# Designing a minibinder against an aminoglycoside phosphotransferase domain

The target is an aminoglycoside phosphotransferase domain-containing protein from Candidatus Cloacimonas acidaminovorans, and the binder is a 63-residue miniprotein. Every structure and binding effect described here is computed, and nothing has been measured.

Target sequence: MSLFSAIIRLFVSSLNKNKFSSVFVLSDCVIKYFSSYKHFQAELFAYQLNLPMLPKLLDYTEPYWIKMEKITGIPYLDELKNFQPALLAETIANFHWATLQNDKCLCHIDNAPKNILFCQGKYYFIDFAESEFAYPEKDITHLLLFWAADFPGEFFRSSVTLFLNIYLSILQLNSERWMTSLQENICLFDNRRKNFGKHSGKQPIAIQSANRKWLAELEELINS

Starting design: MRDYYYYNNIMDDETEAIAEEVLGILERKIARAERSGDTDSEEARQFRAFRRNVREILDEYRK

This is the structural model for those sequences.
């Protein structure tokens, strides 16, 4: 490890003790420092695609830091009156389509609500440190499981139906991959509940379970 | 409204002191490269880029 790399690693670790990166939001940009080459590579790759739903890449020095456009929006679920499932579906379908290769594409993977911003009528994705090429079903089932935890049943079903109608008009999904991805992501969500507890704003467990069961029953819609 | 980078934006006295120490190291390395005439190496360019970014960060949080 070079002296320069050691200084960067110490700088990141001292500024953000529980993470492999430190993020500084300035007046006109965001600067992110990395101590993990894997996370730097994943995030740089995404921004180098220069896609409209991602922050613009402004500057970087491999493997140490990335400077990017500041997106001045809010997390997309913070104000549900502004929530537009059809627009989000179009946005993420176009993101997946842009890198589609042998049924796989770049997937964000970490689709927590804080990582999707709504700004001036548009959705933006941030924090691609865990992104990877995968089946798009992995991204979509992960995203929708946050809705399954947070939304009452009628709102959940109407939102998912609108989302999938638009998404599937752009990018077809596979029912076997849907079921596999959904089960893998349910396991991921359940493991996180055991390790980190629950937070306010989630629906009762019976509602969450019903929402998850309904997602598993969407095979006919996915094949259409 | 919460800033979506909330956990990464808080600078305290310890964090500021570390950033100043790193800045000092970078300034010494850059000065050495300038004295030796080695200002165009990839390492010298990396030190200058890092110094610029740390200065921007410190300037922002000191206001």
């Amino acid at each position: 490890m070079s002296l320069f790399s050691a200084i960067i690693r110490l700088f990141v670790s001292s500024l953000n003790k529980n993470k492999f990166s430190s993020v500084f939001v300035l007046s006109d940009c965001v600067i992110k420092y990395f101590s993990s080459y894997k996370h730097f590579q994943a995030e740089l790759f995404a921004y180098q695609l220069n896609l409209p739903m991602l922050p613009k890449l402004l500057d970087y020095t491999e493997p140490y830091w990335i400077k990017m456009e500041k997106i001045t929006g809010i997390p997309y679920l913070d104000e549900l009156k502004n929530f537009q499932p059809a627009l989000l579906a179009e946005t993420i379908a176009n993101f997946h389509w842009a890198t589609l290769q042998n049924d796989k594409c770049l997937c964000h993977i970490d689709n927590a609500p804080k990582n999707i911003l709504f700004c001036q009528g548009k959705y933006y994705f941030i924090d691609f440190a865990e992104s990877e090429f995968a089946y798009p079903e992995k991204d979509i089932t992960h995203l929708l499981l946050f809705w399954a935890a947070d939304f009452p049943g009628e709102f959940f079903r109407s939102s998912v139906t609108l989302f999938l109608n638009i998404y599937l008009s752009i990018l077809q999904l596979n029912s076997e991959r849907w079921m596999t991805s959904l089960q893998e992501n349910i396991c991921l969500f359940d493991n996180r509940r055991k390790n980190f507890g629950k937070h306010s704003g989630k629906q009762p467990i019976a509602i969450q379970s019903a929402n998850r069961k309904w997602l598993a029953e969407l095979e006919e819609l996915i094949n259409s | 409204m919460r800033d979506y980078y909330y956990y990464n934006n808080i600078m305290d006295d310890e964090t500021e002191a570390i950033a100043e120490e790193v800045l000092g190291i970078l300034e010494r390395k850059i000065a050495r490269a300038e004295r030796s005439g080695d200002t165009d190496s990839e390492e010298a360019r990396q030190f200058r880029a890092f110094r610029r970014n740390v200065r921007e960060i410190l300037d922002e949080y000191r206001k």

The starting design has a tyrosine-rich loop followed by two helices. In the loop, Tyr5 rests on the target's Val30 and Asn8 hydrogen bonds to its Asn16. The binder's first helix runs along the target's Ile7, Phe11, Ser14 and Leu15. Its second covers the target's Phe4 and reaches across to strands bearing Phe24, Ile31 and Tyr33, forming salt bridges with the target's Asp59 and Lys67.

Each candidate makes one or more substitutions in the incumbent, the best binder so far, and is compared with it.

1. The first candidate, Val22Ala, is predicted to bind more weakly than the incumbent. Val22, in the binder's first helix, sits against the target's Ile7 and Phe11, and with alanine there the complex cannot be modelled reliably. Losing two methyl groups probably leaves this hydrophobic patch poorly covered. Valine stays.

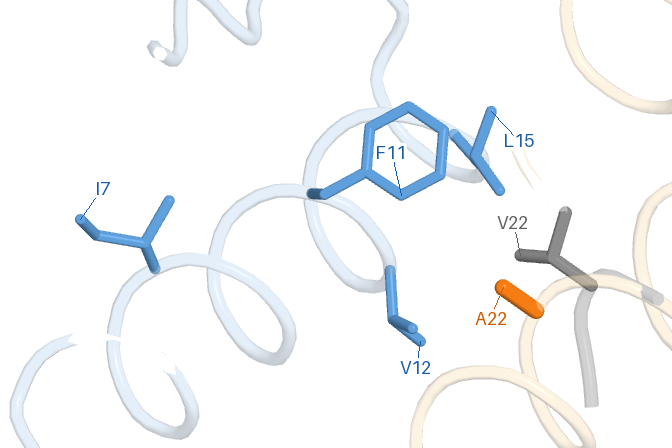
Val22Ala near the target's Ile7, Phe11 and Leu15, with the old side chain in gray, the new one in orange and target residues in blue. The close-ups each come from a single predicted structure, whose polar contacts are dashed; the text goes by what most predictions agree on, which may be fewer bonds.

2. Within the binder, Asn9Phe/Glu14Asp/Thr15Val decreases predicted affinity. In the incumbent, loop residue Asn9 grazes the target's Val23, while in the first helix Glu14 has no lasting partner and Thr15 leans on the target's Leu15. The candidate's placement is uncertain. A bulky ring may not fit the loop, or the helix may tolerate aspartate and valine poorly, but these effects cannot be separated.

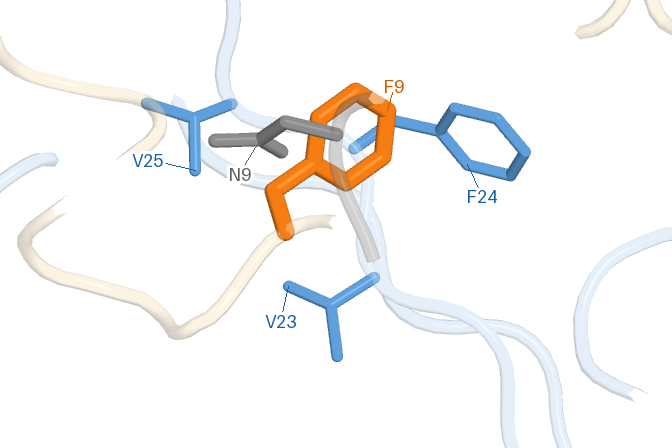
Asn9Phe, laid onto the earlier design's pose, beside the target's Val23, Phe24 and Val25.

3. For Ile18Ser/Gln46Ile/Glu56Met, the computed verdict is detrimental. Ile18 in the first helix touches the target's Ser14. In the second, Gln46 meets the target's Phe4 and Thr61, and Glu56 lies on its Leu26 while pairing with its Lys67. Serine offers less packing surface, isoleucine branches close to the backbone and methionine cannot form a salt bridge. With no dependable model of the complex, the cause remains open.

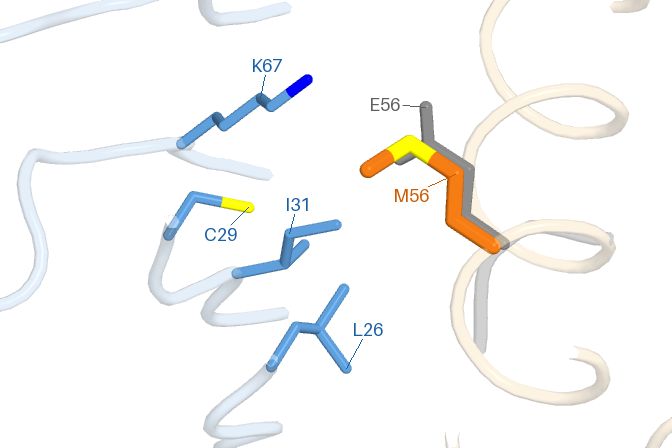
Glu56Met among the target's Leu26, Ile31 and Lys67.

4. In terms of predicted binding, Tyr4Arg/Thr15Ile/Val22Ala is a step backward, and the binder finds no clear position on the target. The substitutions put a positive charge in the loop where Tyr4 brushed the target's Lys114, enlarge the side chain facing its Leu15, and trim the one facing its Ile7 and Phe11. Val22Ala already lost on its own, so it could be enough to explain this result.

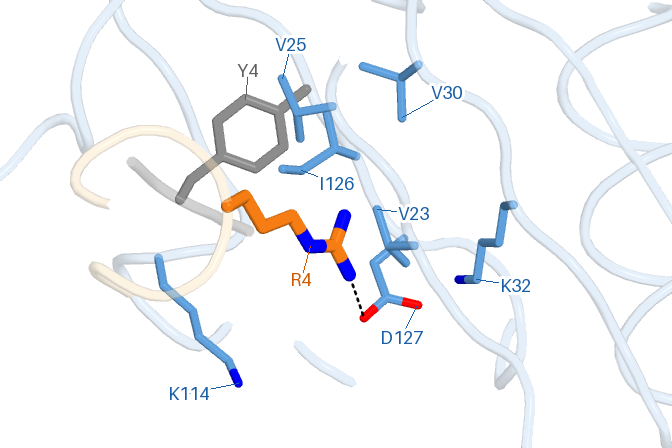
Tyr4Arg with the target's Val23, Val25, Lys114 and Asp127.

5. The Tyr4Trp candidate comes out at about predicted parity. Tyr4 makes only glancing contact with the target's Lys114, so exchanging one aromatic ring for another may have little to disturb. The tryptophan complex is too uncertain to read, however, which makes this a tentative tie. The incumbent keeps tyrosine.

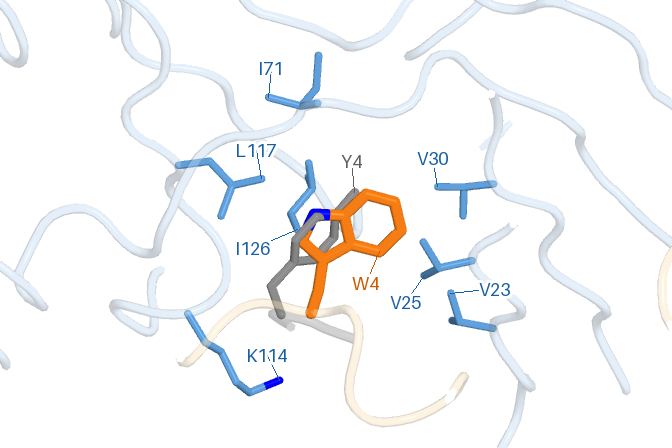
Tyr4Trp near the target's Val23, Val30, Lys114 and Ile126.

6. With Met1Leu/Tyr4Leu/Glu56Asn, the binder is expected to bind more weakly than the incumbent. Met1 and Tyr4 only skim the target's Ile74 and Lys114, respectively. Glu56 is more involved, and asparagine is both shorter and uncharged, so it could not keep the salt bridge to the target's Lys67. No trustworthy arrangement emerges, and the loss cannot be assigned to one substitution.

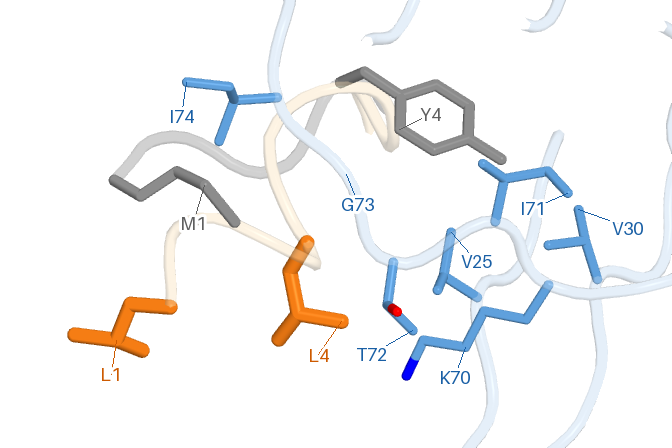
Tyr4Leu and Met1Leu, laid onto the earlier design's pose, near the target's Val30, Ile71 and Ile74.

7. Ile25Ala leaves predicted affinity essentially unchanged. Ile25, in the binder's first helix, packs against the target's Ile7, which alanine hardly reaches. This contact appears to contribute little, in contrast to Val22 one turn earlier, where alanine was costly. A tie does not displace the incumbent, so isoleucine remains.

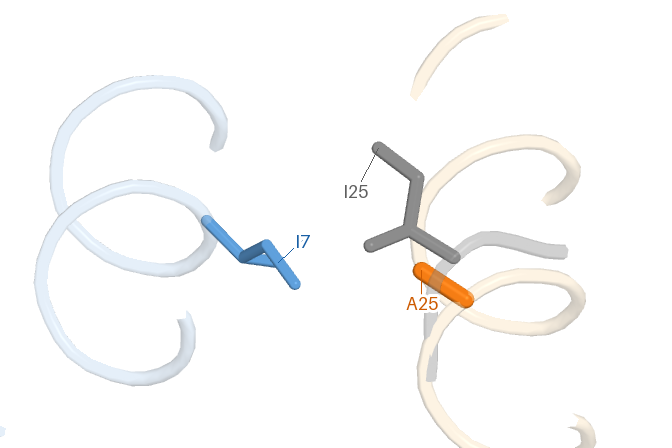
Ile25Ala opposite the target's Ile7.

8. Tyr5Phe/Phe47Asp/Ile57Val is computed to be detrimental, with no convincing binding arrangement. The loop's Tyr5, on the target's Val30, loses its hydroxyl. In the second helix, Ile57 loses a carbon where it meets the target's Phe24 and Tyr33, and Phe47 becomes a charged residue facing the target's Phe4. Putting a carboxylate against a hydrophobic ring looks the most disruptive, though it is not tested alone.

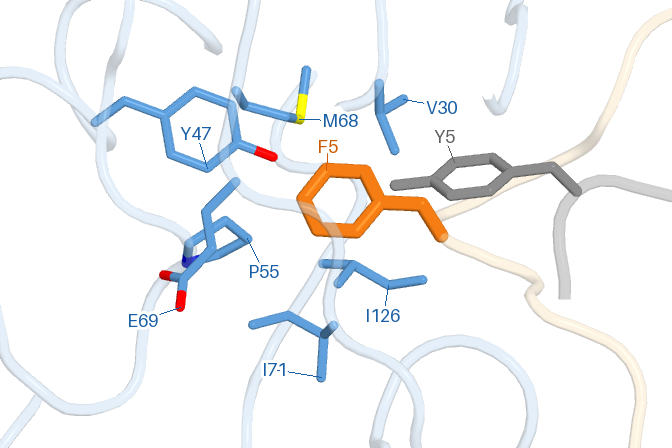
Tyr5Phe, laid onto the earlier design's pose, with the target's Val30, Ile71 and Ile126.

9. Glu14Ile/Ile25Val/Asn53Asp is a setback for predicted binding. Glu14 has no steady partner in the incumbent, and position 25 has already tolerated a larger cut. That casts some suspicion on position 53 in the second helix, where neutral asparagine lies against the target's Ile31 and Trp65 and a charge might be costly to bury. The candidate cannot be placed reliably, so this remains an inference.

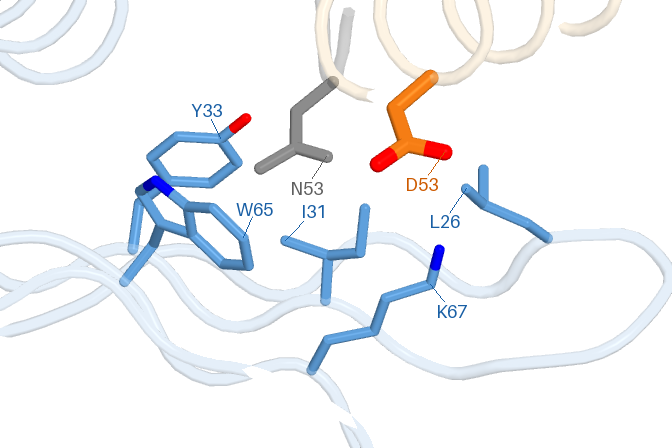
Asn53Asp among the target's Ile31, Tyr33, Trp65 and Lys67.

10. Ile25Phe/Gln46Tyr/Glu60Ala gives a loss in predicted affinity. It introduces two large rings, one facing the target's Ile7 and one by its Phe4 and Thr61. It also removes Glu60, near the end of the second helix, which lies on the target's Leu26 and hydrogen bonds to Ser27 there, including its backbone. Crowding or lost hydrogen bonds could be responsible, and the model is too uncertain to say which.

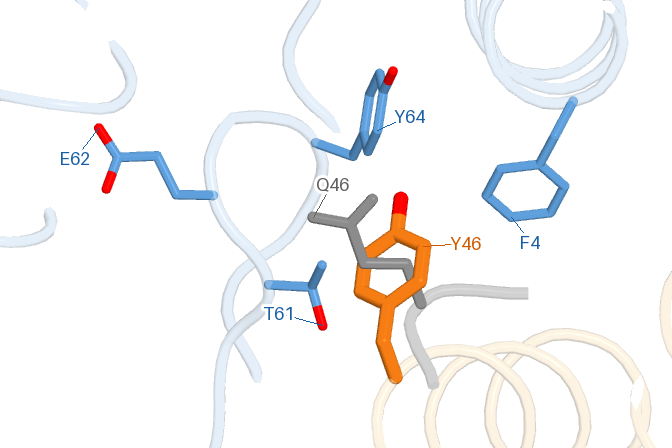
Gln46Tyr beside the target's Phe4, Thr61 and Tyr64.

11. The Ile57Phe candidate is modelled as a weaker binder than the incumbent. Ile57 nestles against the target's Phe24 and Tyr33, whereas the phenylalanine version has no well-defined position on the target. Both residues are hydrophobic, so shape is the likelier problem: a broad, rigid ring may not fit the space that isoleucine fills.

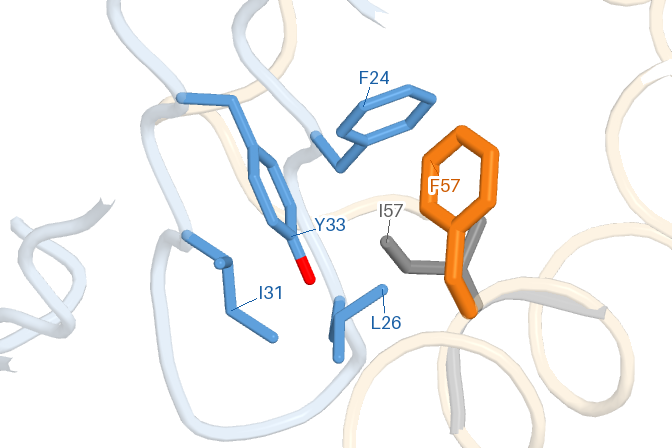
Ile57Phe, laid onto the earlier design's pose, with the target's Phe24, Leu26, Ile31 and Tyr33.

12. Ala49Ser makes no appreciable difference to expected affinity. Ala49, in the second helix, sits just within reach of the target's Thr61 and Trp65, and serine makes firmer contact with Trp65. The added hydroxyl seems to fit without finding a hydrogen bond partner on the target. Alanine is retained.

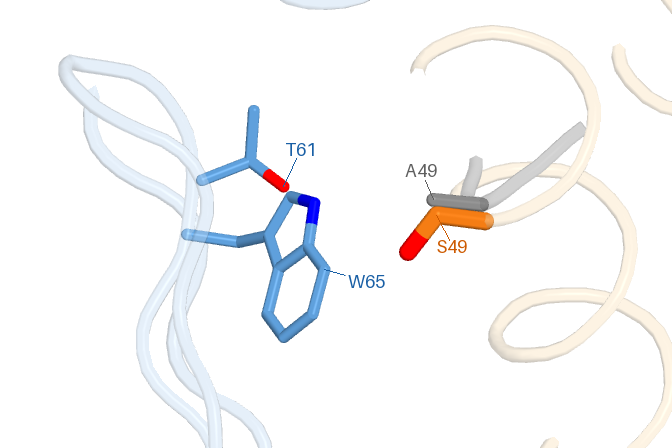
Ala49Ser next to the target's Thr61 and Trp65.

13. For Glu56Leu, the predicted verdict is inconsequential. Leucine keeps the packing against the target's Leu26 but gives up the salt bridge to its Lys67, while the binder's Asn53 gains a hydrogen bond to the target's Tyr33. These changes may offset each other. The salt bridge therefore looks replaceable, and its loss alone need not explain candidates 3 and 6. Glu56 stays.

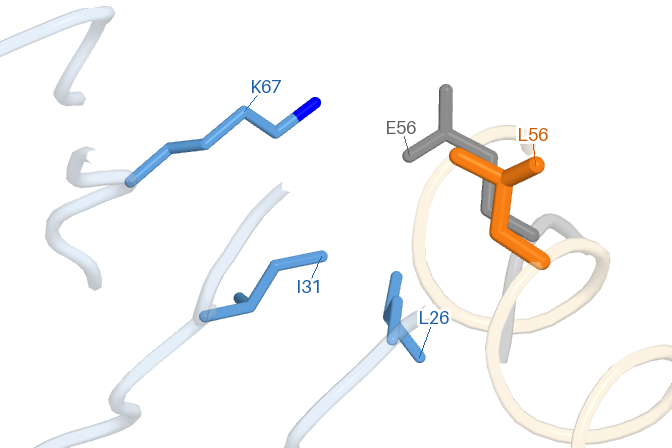
Glu56Leu with the target's Leu26, Ile31 and Lys67.

14. Tyr4Arg on its own is neither a clear gain nor a clear loss in predicted binding. The faint contact with the target's Lys114 disappears and arginine finds no regular partner, while the binder's Phe47 picks up the target's Leu3. Position 4 seems permissive, which suggests that candidate 4 suffered from its other substitutions. The incumbent is unchanged.

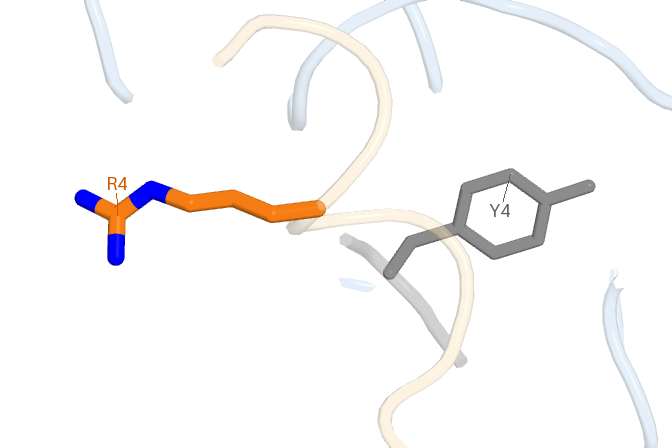
Tyr4Arg, with the old binder laid onto the new pose and no target residue close enough to draw.

15. Asn9Thr/Asp13Pro/Gln46Glu gives a gain in predicted affinity. Where Asn9 only grazed the target's Val23, Thr9 hydrogen bonds to that residue, including backbone to backbone, and packs against the target's Phe24. Pro13 stays clear of the target, as aspartate did, though proline can suit the start of a helix. Glu46 keeps glutamine's contacts with the target's Phe4 and Thr61. The new contacts point to Thr9, but the three arrive together, and all pass into the new incumbent.

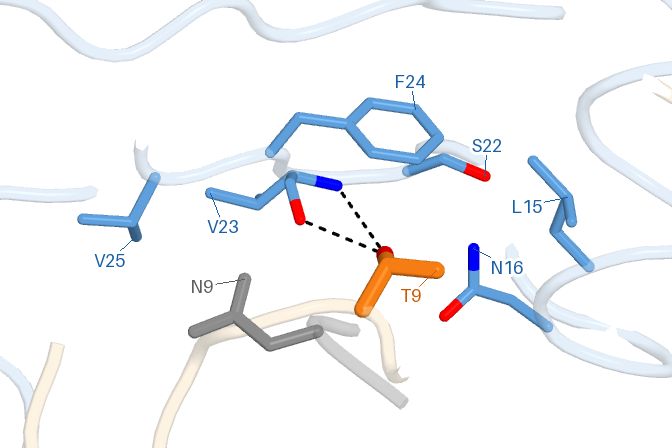
Asn9Thr alongside the target's Ser22, Val23, Phe24 and Val25.

16. The reversal Thr9Asn is predicted to bind more weakly than the new incumbent. Pro13 and Glu46 are still present, yet the complex can no longer be modelled with confidence, so threonine itself matters in this setting. Its branched side chain favors an extended backbone, which plausibly helps the loop pair with the target's strand at Val23 while supplying nonpolar surface for Phe24 next door. Thr9 is kept.

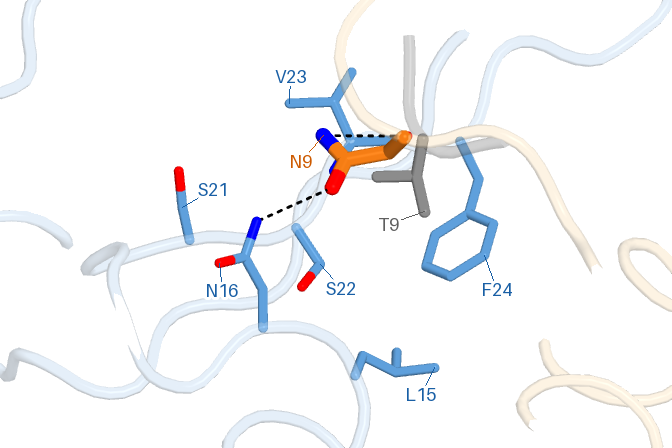
Thr9Asn near the target's Leu15, Ser22, Val23 and Phe24.

17. Within the binder's first helix, Ala19Phe greatly increases predicted affinity. Alanine touches only the target's Phe11, while phenylalanine reaches both Phe11 and Phe24, probably filling a hydrophobic gap between the target's helix and strand. Elsewhere, the binder's Glu14 gains a salt bridge to the target's Lys17, and its Glu43 packs on the target's Phe4 and hydrogen bonds to that backbone. The binder's Thr15, Glu46 and Phe50 lose contact with the target's Leu15, Thr61 and Tyr33, respectively. This candidate becomes the incumbent.

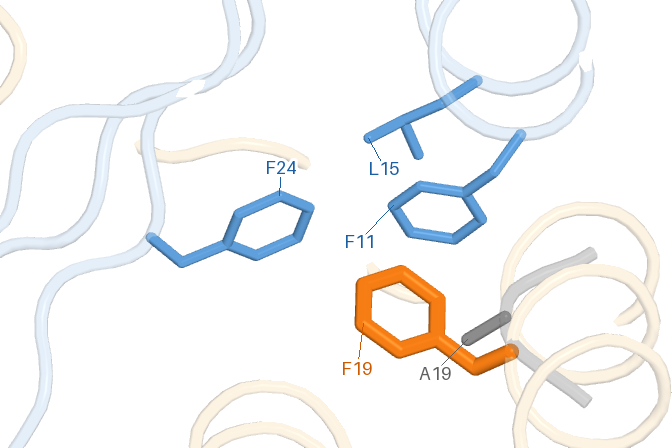
Ala19Phe with the target's Phe11, Leu15 and Phe24.

18. The computed verdict on Lys29Val is strongly beneficial. Both side chains, in the first helix, rest on the target's Leu3, but valine offers a compact, uncharged surface that probably suits leucine better. The binder's Phe19 also gains contact with the target's Leu15, and its Ala49 with the target's Trp65, suggesting a slightly closer fit. These modest changes do not fully explain so large a gain. Val29 is carried forward.

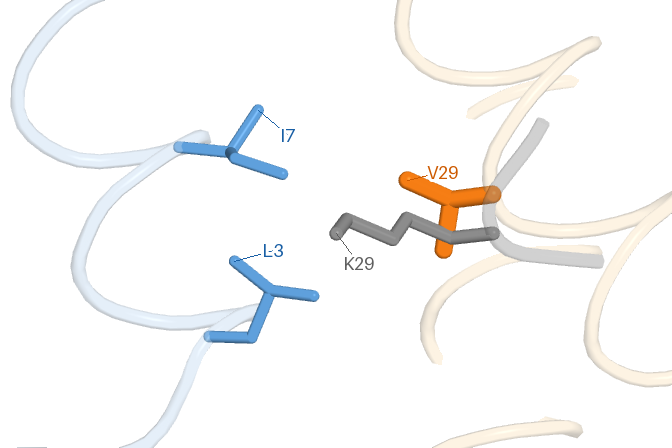
Lys29Val beside the target's Leu3 and Ile7.

The best design overall is candidate 18, which carries Asn9Thr/Asp13Pro/Ala19Phe/Lys29Val/Gln46Glu. It is predicted to bind far better than the starting design, and its interface is modelled with confidence.

Final design: MRDYYYYNTIMDPETEAIFEEVLGILERVIARAERSGDTDSEEAREFRAFRRNVREILDEYRK

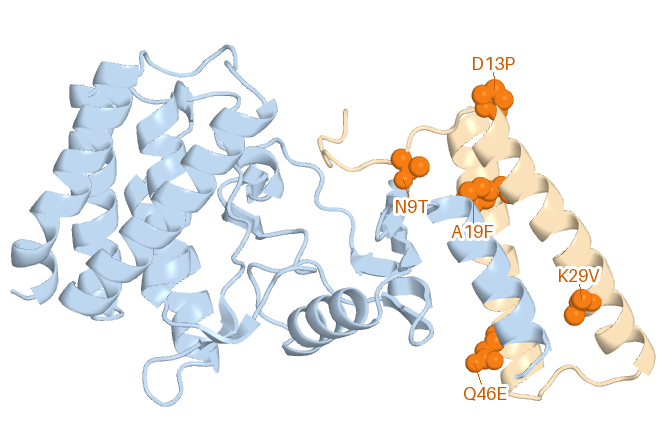
The whole final complex, with the target in pale blue, the binder in pale orange and the side chains that differ from the start as orange spheres.

The predictions favor a binder that covers the target's hydrophobic surface from Leu3, Phe4, Ile7, Phe11 and Leu15 across to Phe24, with side chains sized to each spot. On the binder, that means phenylalanine at 19, valine at 22 and 29, and isoleucine at 57. Phe47 and Phe50 complete this cover in the model, though neither is tested alone. In the loop, the predictions favor threonine at 9, paired with the backbone of the target's Val23, while Tyr5 and Tyr7 extend the modelled interface toward the target's Ile126 and Lys114.

Around this core, the binder's Glu14, Glu43 and Glu60 make polar contacts with the target's Lys17, the backbone of Leu3 and Phe4, and Ser27, although their individual value is unknown. Binder positions 4, 25, 49 and 56 each tolerate at least one replacement without predicted benefit. The clearest things to avoid are alanine at 22, a bulky ring at 57 and a return to asparagine at 9. The predictions also disfavor alanine at 19 and lysine at 29, where a better-fitting hydrophobic side chain is available.